# Shaping a nanobody against the helix and strand edge of HypA

The surface this nanobody covers on HypA, a hydrogenase maturation factor from Aquifex aeolicus, consists mainly of a helix and the edge of a neighbouring β-strand. The binder's CDR2 loop lies against the helix, while its long CDR3 loop runs along the strand. All structures and effects here come from computational prediction, and none has been confirmed by experiment.

Target sequence: MHEFSIVQSLLTLIEDYARENNAKSVTKVVVSIGVLSGVEPHLLEMAFNTFKEGTVAEKAELIMEIEKLKIKCMDCGKESEKEELNMLCPGCGSLNTQIISGQDMFLKSLELEVD

Starting binder: EVQLVESGGGVVQPGGSLRLSCAASGFPFSLSSMHWVRQAPGKGPEWVSSIFAKTGKPLYADSVKGRFTISRDNSKNTLYLQMNSLRPEDTALYYCARTGGERSGGRIYIDFEPYSSQGTLVTVSS

This is the structural model for those sequences.
């Protein structure tokens, strides 16, 4: 499952940061999930809760922030949040637009408990 | 004042190489974990690589493993990214960043988002 591989990579990264800082545990993990990232938040959370067992992140809270689809019109410069997947500028009707957010998933922050 | 200045970007053909530099000042560089982040046109930021201050352990995104090498020179306060076997999808504005671990009581907070530089543009095209 795609989300299982993502979580395994995420936990490896988290464990490395915990080790660098001599942390006893990881208490909070915040990720950003773009609507077009191909990542299902429910599946990601299920995978995280499964794989965190027995790791430094066993008690960690996963916080998922959904990143909305935004486009920038290259003709008029307007930036717009889109609820539907279409590339039409609502300001001028142009199709000459670029996606500026909502395509990716990434780690935003960690909270570590130390002695 | 913290300053991070990237250089070494340019236009290269697919399969080419570039070496990016990030000159740092205004903070204890040798005690900071350092990162490369890139942002392609129309996309959000993508983490590329990190190097830890204490262990010196490099970390890489799967998309760049085996092609990119992160390194640092603490005597020059400089972070490097050696990029080999470049592909068109590597085209992006590349930023360096530091991770500031803020300690508050028995906790450390690590923030991966603060990019405080102008970046250096890498274009891979035939």
């Amino acid at each position: 499952m795609h989300e299982f591989s993502i979580v395994q990579s995420l936990l490896t990264l988290i464990e490395d940061y915990a080790r660098e800082n001599n942390a006893k545990s990881v208490t909070k993990v915040v990720v950003s999930i773009g609507v077009l990232s191909g990542v299902e938040p429910h599946l990601l959370e299920m995978a995280f809760n499964t794989f965190k067992e027995g790791t430094v992140a066993e008690k960690a809270e996963l916080i998922m922030e959904i990143e909305k689809l935004k486009i920038k019109c290259m003709d008029c410069g307007k930036e717009s949040e889109k609820e539907e997947l279409n590339m039409l500028c609502p300001g001028c009707g142009s199709l000459n637009t670029q996606i500026i957010s909502g395509q990716d998933m990434f780690l935003k922050s960690l909270e570590l408990e130390v002695d | 004042e913290v300053q991070l200045v990237e250089s070494g970007g340019g236009v290269v053909q697919p399969g080419g190489s570039l070496r990016l530099s990030c000159a740092a000042s205004g903070f204890p560089f040798s005690l900071s974990s350092m990162h490369w982040v890139r942002q392609a046109p129309g996309k959000g930021p993508e983490w590329v690589s990190s190097i830890f201050a204490k262990t010196g352990k490099p970390l890489y995104a799967d998309s760049v493993k085996g092609r990119f090498t992160i390194s640092r020179d603490n005597s020059k306060n400089t972070l490097y990214l050696q990029m080999n076997s470049l592909r068109p999808e590597d085209t992006a504005l590349y930023y360096c960043a530091r991770t500031g671990g803020e300690r508050s009581g028995g906790r450390i907070y690590i923030d991966f988002e603060p990019y405080s530089s102008q970046g250096t543009l890498v274009t891979v095209s035939s």

Numbering is sequential along each chain and follows no antibody scheme. Each mutant is built on, and compared with, the best design so far.

## The end of the strand and the end of the helix

G106N replaces a binder glycine whose backbone hydrogen-bonds to that of target Val114. As a result, a little predicted affinity is gained, and the substitution is kept. Asn106 makes the same bond, and binder Arg103 now reaches the backbone of target Asp115, so the benefit may come indirectly through loop shape.

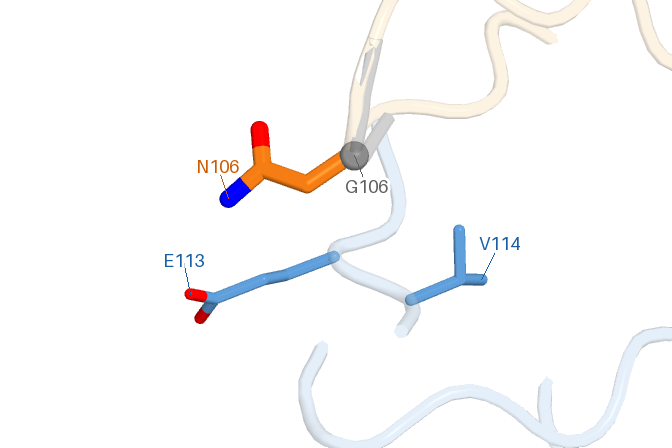
G106N beside target Glu113 and Val114, with the old side chain gray, the new one orange and target residues blue. Each close-up shows one of several predicted models, with close polar atoms joined by dashes; only those that persist from model to model count as bonds in the text.

K54N changes a CDR2 lysine that bonds through its backbone to target Glu20. Introduced into the binder, it leaves predicted affinity about the same and is not kept. Asn54 retains the bond and rests against Glu20, as a main-chain interaction would allow.

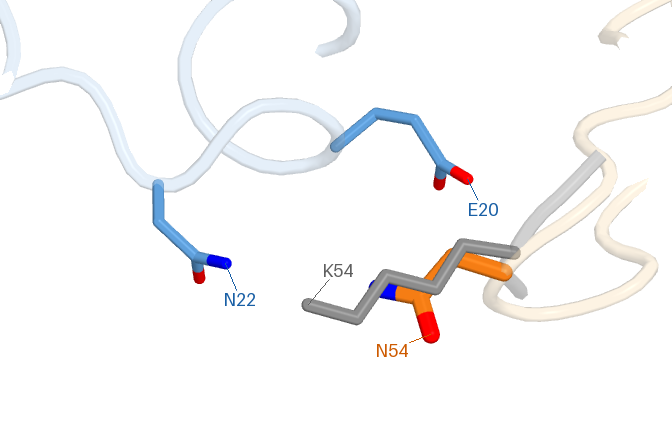
K54N near target Glu20 and Asn22.

## Between helix and strand

S33V+I108L+D111K+F112V spans both surfaces. Binder Ser33 has no stable contact, and Asp111 only grazes target Lys108 and Ser109. Binder Ile108 lies against target Asn21 and Val114, while Phe112 covers target Tyr17 and Leu107 through Leu110. If we introduce these substitutions, we see much tighter predicted binding, and all four are carried forward.

Val33 now packs against target Tyr17 and Glu20. Leu108 adds packing with target Leu112, Lys111 stays marginal, and Val112 covers less of the strand but keeps its backbone bond to target Lys108. Binder Thr99 also gains a hydrogen bond to target Tyr17, and binder Gln39 one to the backbone of target Ile99. Better enclosure of the tyrosine is a plausible explanation, though no single substitution can take the credit.

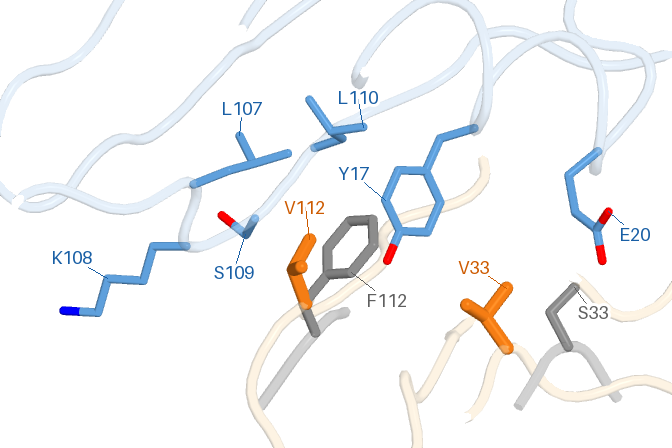
F112V and S33V with target Tyr17, Glu20 and Leu107 through Leu110.

In L31Y+H35F+R103K, binder Leu31 and His35 start out brushing target Glu20 and Tyr17 respectively, and Arg103 bonds to the backbone of target Asp115. Predicted affinity is neither gained nor lost, so the mutant is set aside. Tyr31 makes no lasting contact, Phe35 remains peripheral, and Lys103 drops the bond. Binder Thr99 lets go of Tyr17 while Thr55 gains a bond to Glu20, which may partly compensate.

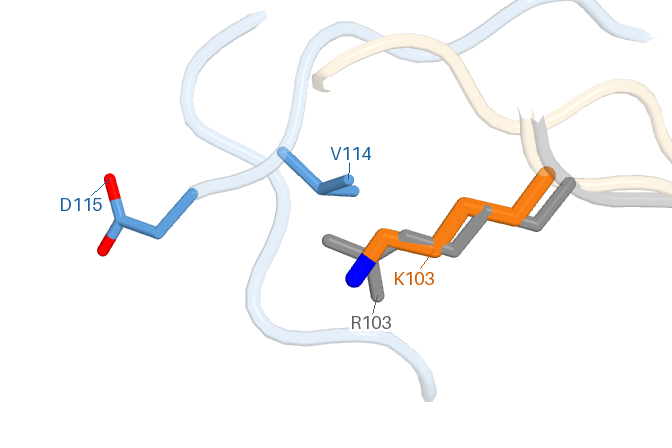
R103K beside target Val114 and Asp115.

## The CDR2 face and the CDR3 strand

F52L+T55N+R107I+E113F alters both loops. Binder Phe52 lies across target Asp16, Tyr17 and Glu20, and Thr55 meets target Arg19 and Glu20. Binder Arg107 forms a salt bridge with target Glu111, and binder Glu113 leans on target Phe106. Together, the substitutions severely compromise predicted affinity and are discarded. The binder can no longer be placed reliably, so there are no new contacts to interpret. Losing the aromatic ring or the salt bridge could contribute, but the effects cannot be separated.

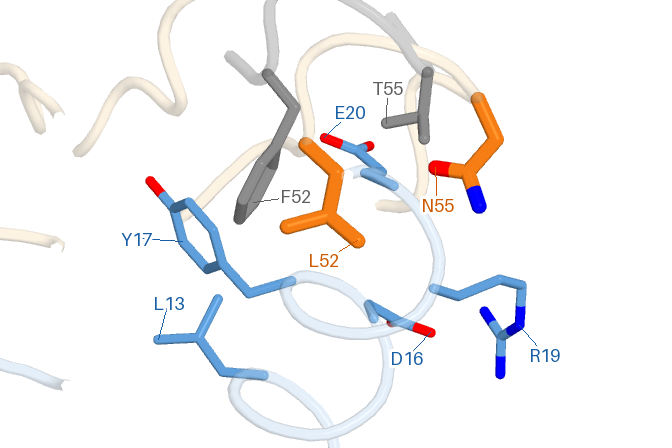
F52L and T55N with target Leu13, Asp16, Tyr17, Arg19 and Glu20.

F52W+A53H+L108Y+V112I involves the same phenylalanine, plus binder Ala53, whose backbone bonds to target Glu20, and Leu108 and Val112, which pack along the strand. With these in place, we see far looser modelled binding, and none is kept. The new residues largely preserve the old contacts, and Trp52 even reaches target Leu13. However, binder Val33 loses its packing on the helix, and Gln39 loses its bond to target Ile99. Every replacement is larger, so their combined bulk may stop the binder from seating closely.

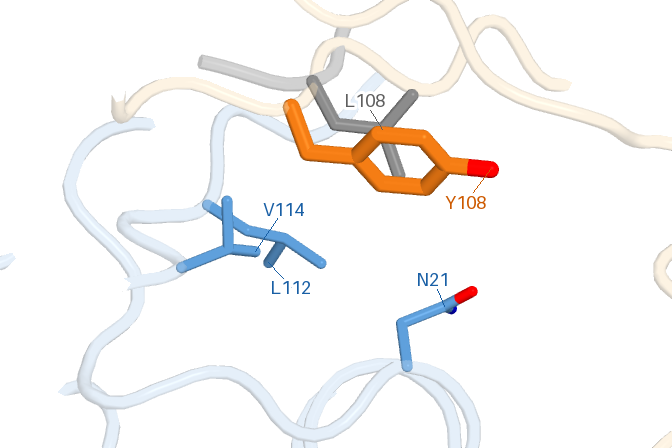
L108Y against target Asn21, Leu112 and Val114.

In K54H+P58I+I110V, binder Lys54 initially contacts target Glu20 and Asn22, Pro58 has no regular partner, and Ile110 packs against target Tyr17 while pairing backbones with target Leu110. As a result of these substitutions, predicted affinity is gained, and this becomes the best design so far. His54 holds on to Glu20 but not Asn22, and Ile58 stays clear of the target. Val110 keeps the isoleucine's contacts and adds target Leu112. The smaller β-branched side chain may fit more snugly, although an indirect effect of replacing the proline is also possible.

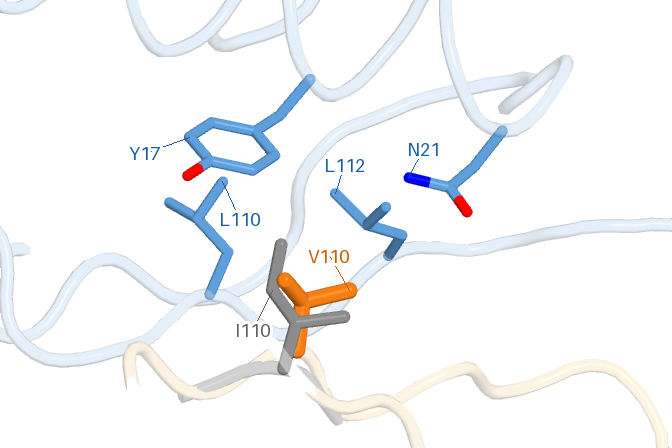
I110V among target Tyr17, Asn21, Leu110 and Leu112.

## The base and arch of CDR3

T99I+N106W replaces binder Thr99, which touches and hydrogen-bonds to target Tyr17, and Asn106, which pairs backbones with target Val114. The pair greatly reduces predicted affinity and is dropped. No dependable binding pose emerges. Isoleucine lacks the hydroxyl that can bond to a tyrosine, and tryptophan may suit the loop less well than glycine or asparagine, so either could be responsible.

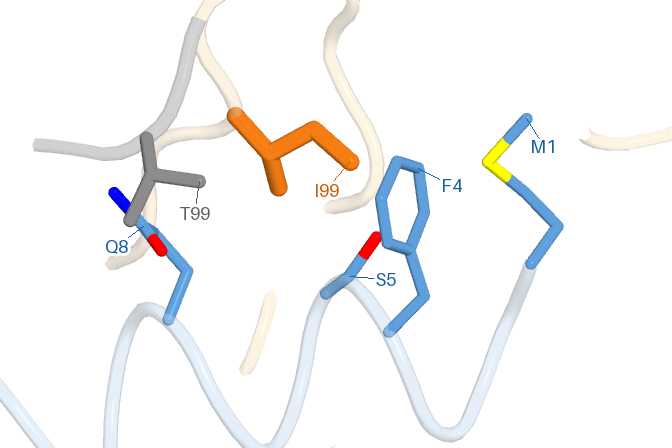
T99I, with the old binder laid onto the new pose, and target Met1, Phe4, Ser5 and Gln8.

G101L+E113I changes two binder residues that have no persistent target contact at this stage. If we introduce it, we see slightly tighter predicted binding, and both substitutions stay. Leu101 just reaches target Asn21, while Ile113 finds no partner. Neighbouring binder Val112 packs more consistently against target Leu107 and Lys108, which may reflect a better-settled loop.

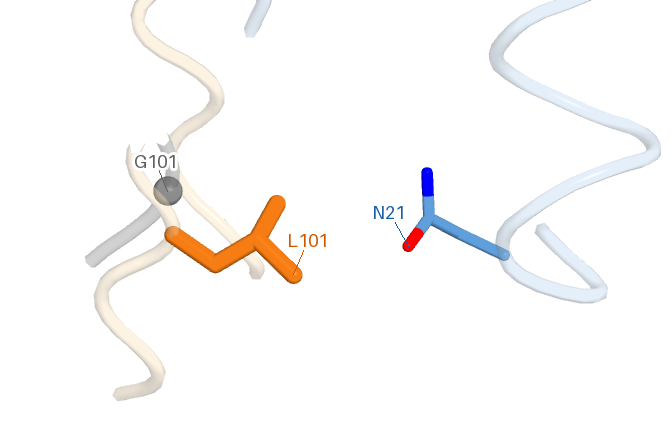
G101L near target Asn21.

## CDR1 and the flanks of CDR3

L31E puts a carboxylate where the binder's leucine skims target Glu20. Computed affinity is neither gained nor lost, and Leu31 remains. Glu31 makes equally faint contact, probably too little for the like charges to matter.

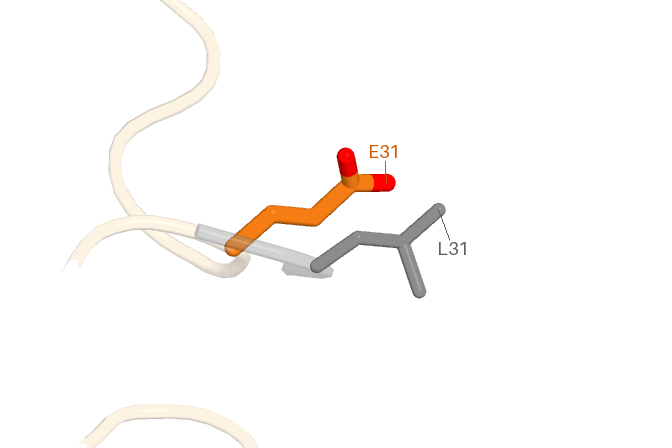
L31E, with no target residue close enough to draw.

P28T+S32H replaces two CDR1 residues that do not regularly meet the target. Introduced into the binder, the pair conserves predicted affinity and is not retained. Thr28 and His32 also stay out of contact, suggesting that these positions lie outside the working interface.

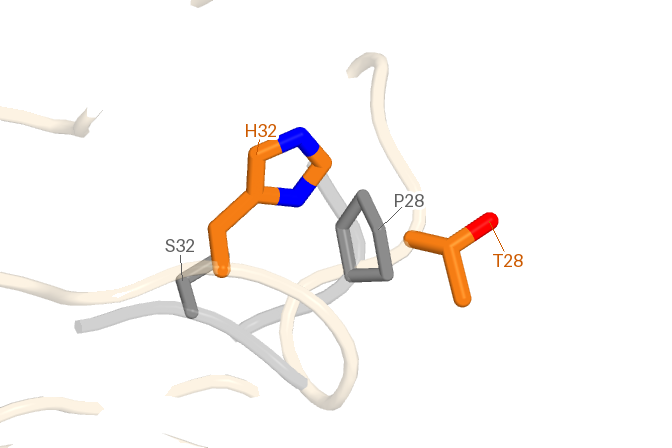
P28T and S32H, with no target residue in drawing range.

E102R+P114D acts on two CDR3 residues that likewise lack a stable target partner. Here we see tighter predicted binding, and both substitutions are carried forward. Neither Arg102 nor Asp114 engages the target. Binder Thr55 regains a bond to target Glu20, but that also happens in mutants with no benefit, so the contacts do not explain this result.

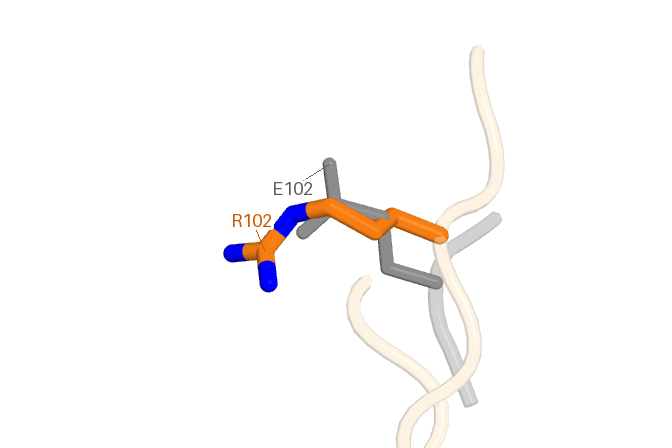
E102R, with no target residue near enough to show.

## The rim at the end of the helix

H54K restores the original lysine in place of a binder histidine that rests on target Glu20 and bonds to it through the backbone. As a result, predicted affinity is essentially unchanged, and His54 stays. Lysine makes the same contacts, which suggests that the earlier gain from K54H+P58I+I110V owed more to the other two substitutions.

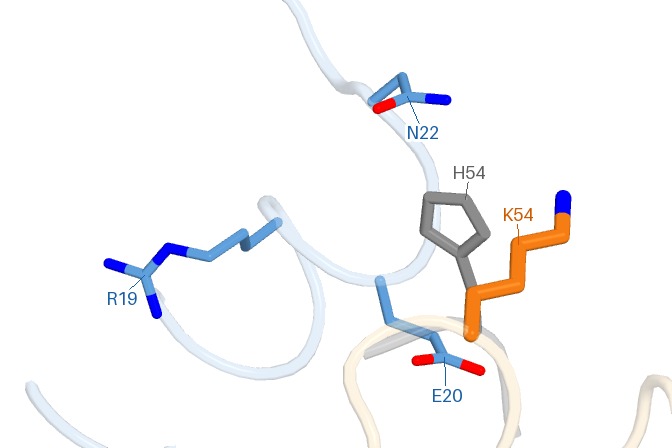
H54K beside target Arg19, Glu20 and Asn22.

L31E+H54R+K111D changes that histidine along with binder Leu31, which grazes target Glu20, and Lys111, which grazes target Lys108 and Ser109. The combination gives about the same computed affinity and is not adopted. Arg54 adds a hydrogen bond to target Asn22, binder Gly42 pairs backbones with target Ile99, and Glu31 and Asp111 remain marginal. Charge seems to matter little at these rim positions.

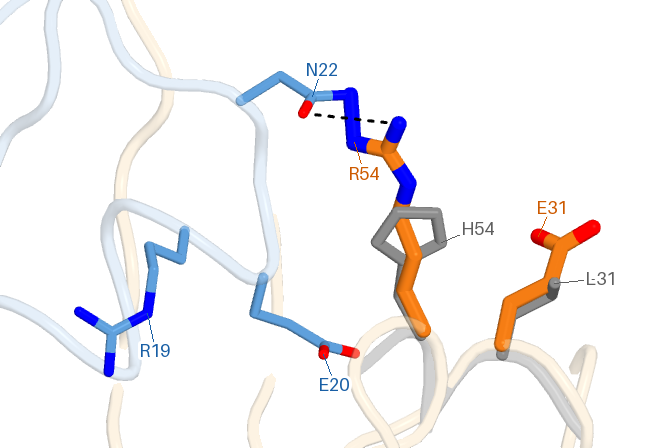
H54R and L31E with target Arg19, Glu20 and Asn22.

## The interface as a whole

The best design overall is the one produced by E102R+P114D. Relative to the start, it carries S33V+K54H+P58I+G101L+E102R+G106N+I108L+I110V+D111K+F112V+E113I+P114D. It is predicted to bind far better, with a confidently modelled interface.

Final binder: EVQLVESGGGVVQPGGSLRLSCAASGFPFSLSVMHWVRQAPGKGPEWVSSIFAHTGKILYADSVKGRFTISRDNSKNTLYLQMNSLRPEDTALYYCARTGLRRSGNRLYVKVIDYSSQGTLVTVSS

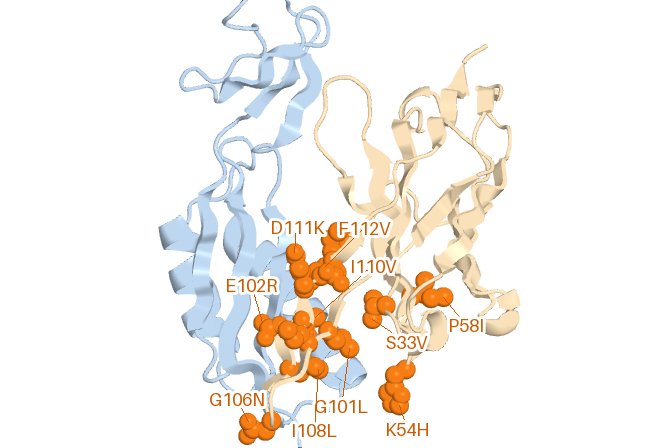
The final complex, with the target pale blue, the binder pale orange and side chains that differ from the start as orange spheres.

The predictions favor a binder that pairs with the target's strand edge while enclosing target Tyr17. Binder positions 106, 108, 110 and 112 supply the backbone bonds, with asparagine at 106 and modest aliphatic side chains (leucine, valine, valine) at the rest. Binder Val33 and Phe52 cover the helix, Thr99 offers Tyr17 a hydroxyl, and the backbone of positions 53 to 55 holds target Glu20. Positive side chains at binder positions 57 and 107 pair with target Asp16 and Glu111, and framework residues around Gln39 add polar contacts near target Gln98.

Binder positions 31 and 54 tolerate varied side chains, and loop positions out of contact can still be worth varying. The predictions disfavor enlarging several packed residues at once, as well as the combinations that remove Thr99, or Phe52 together with Arg107, although none of those substitutions is tested alone.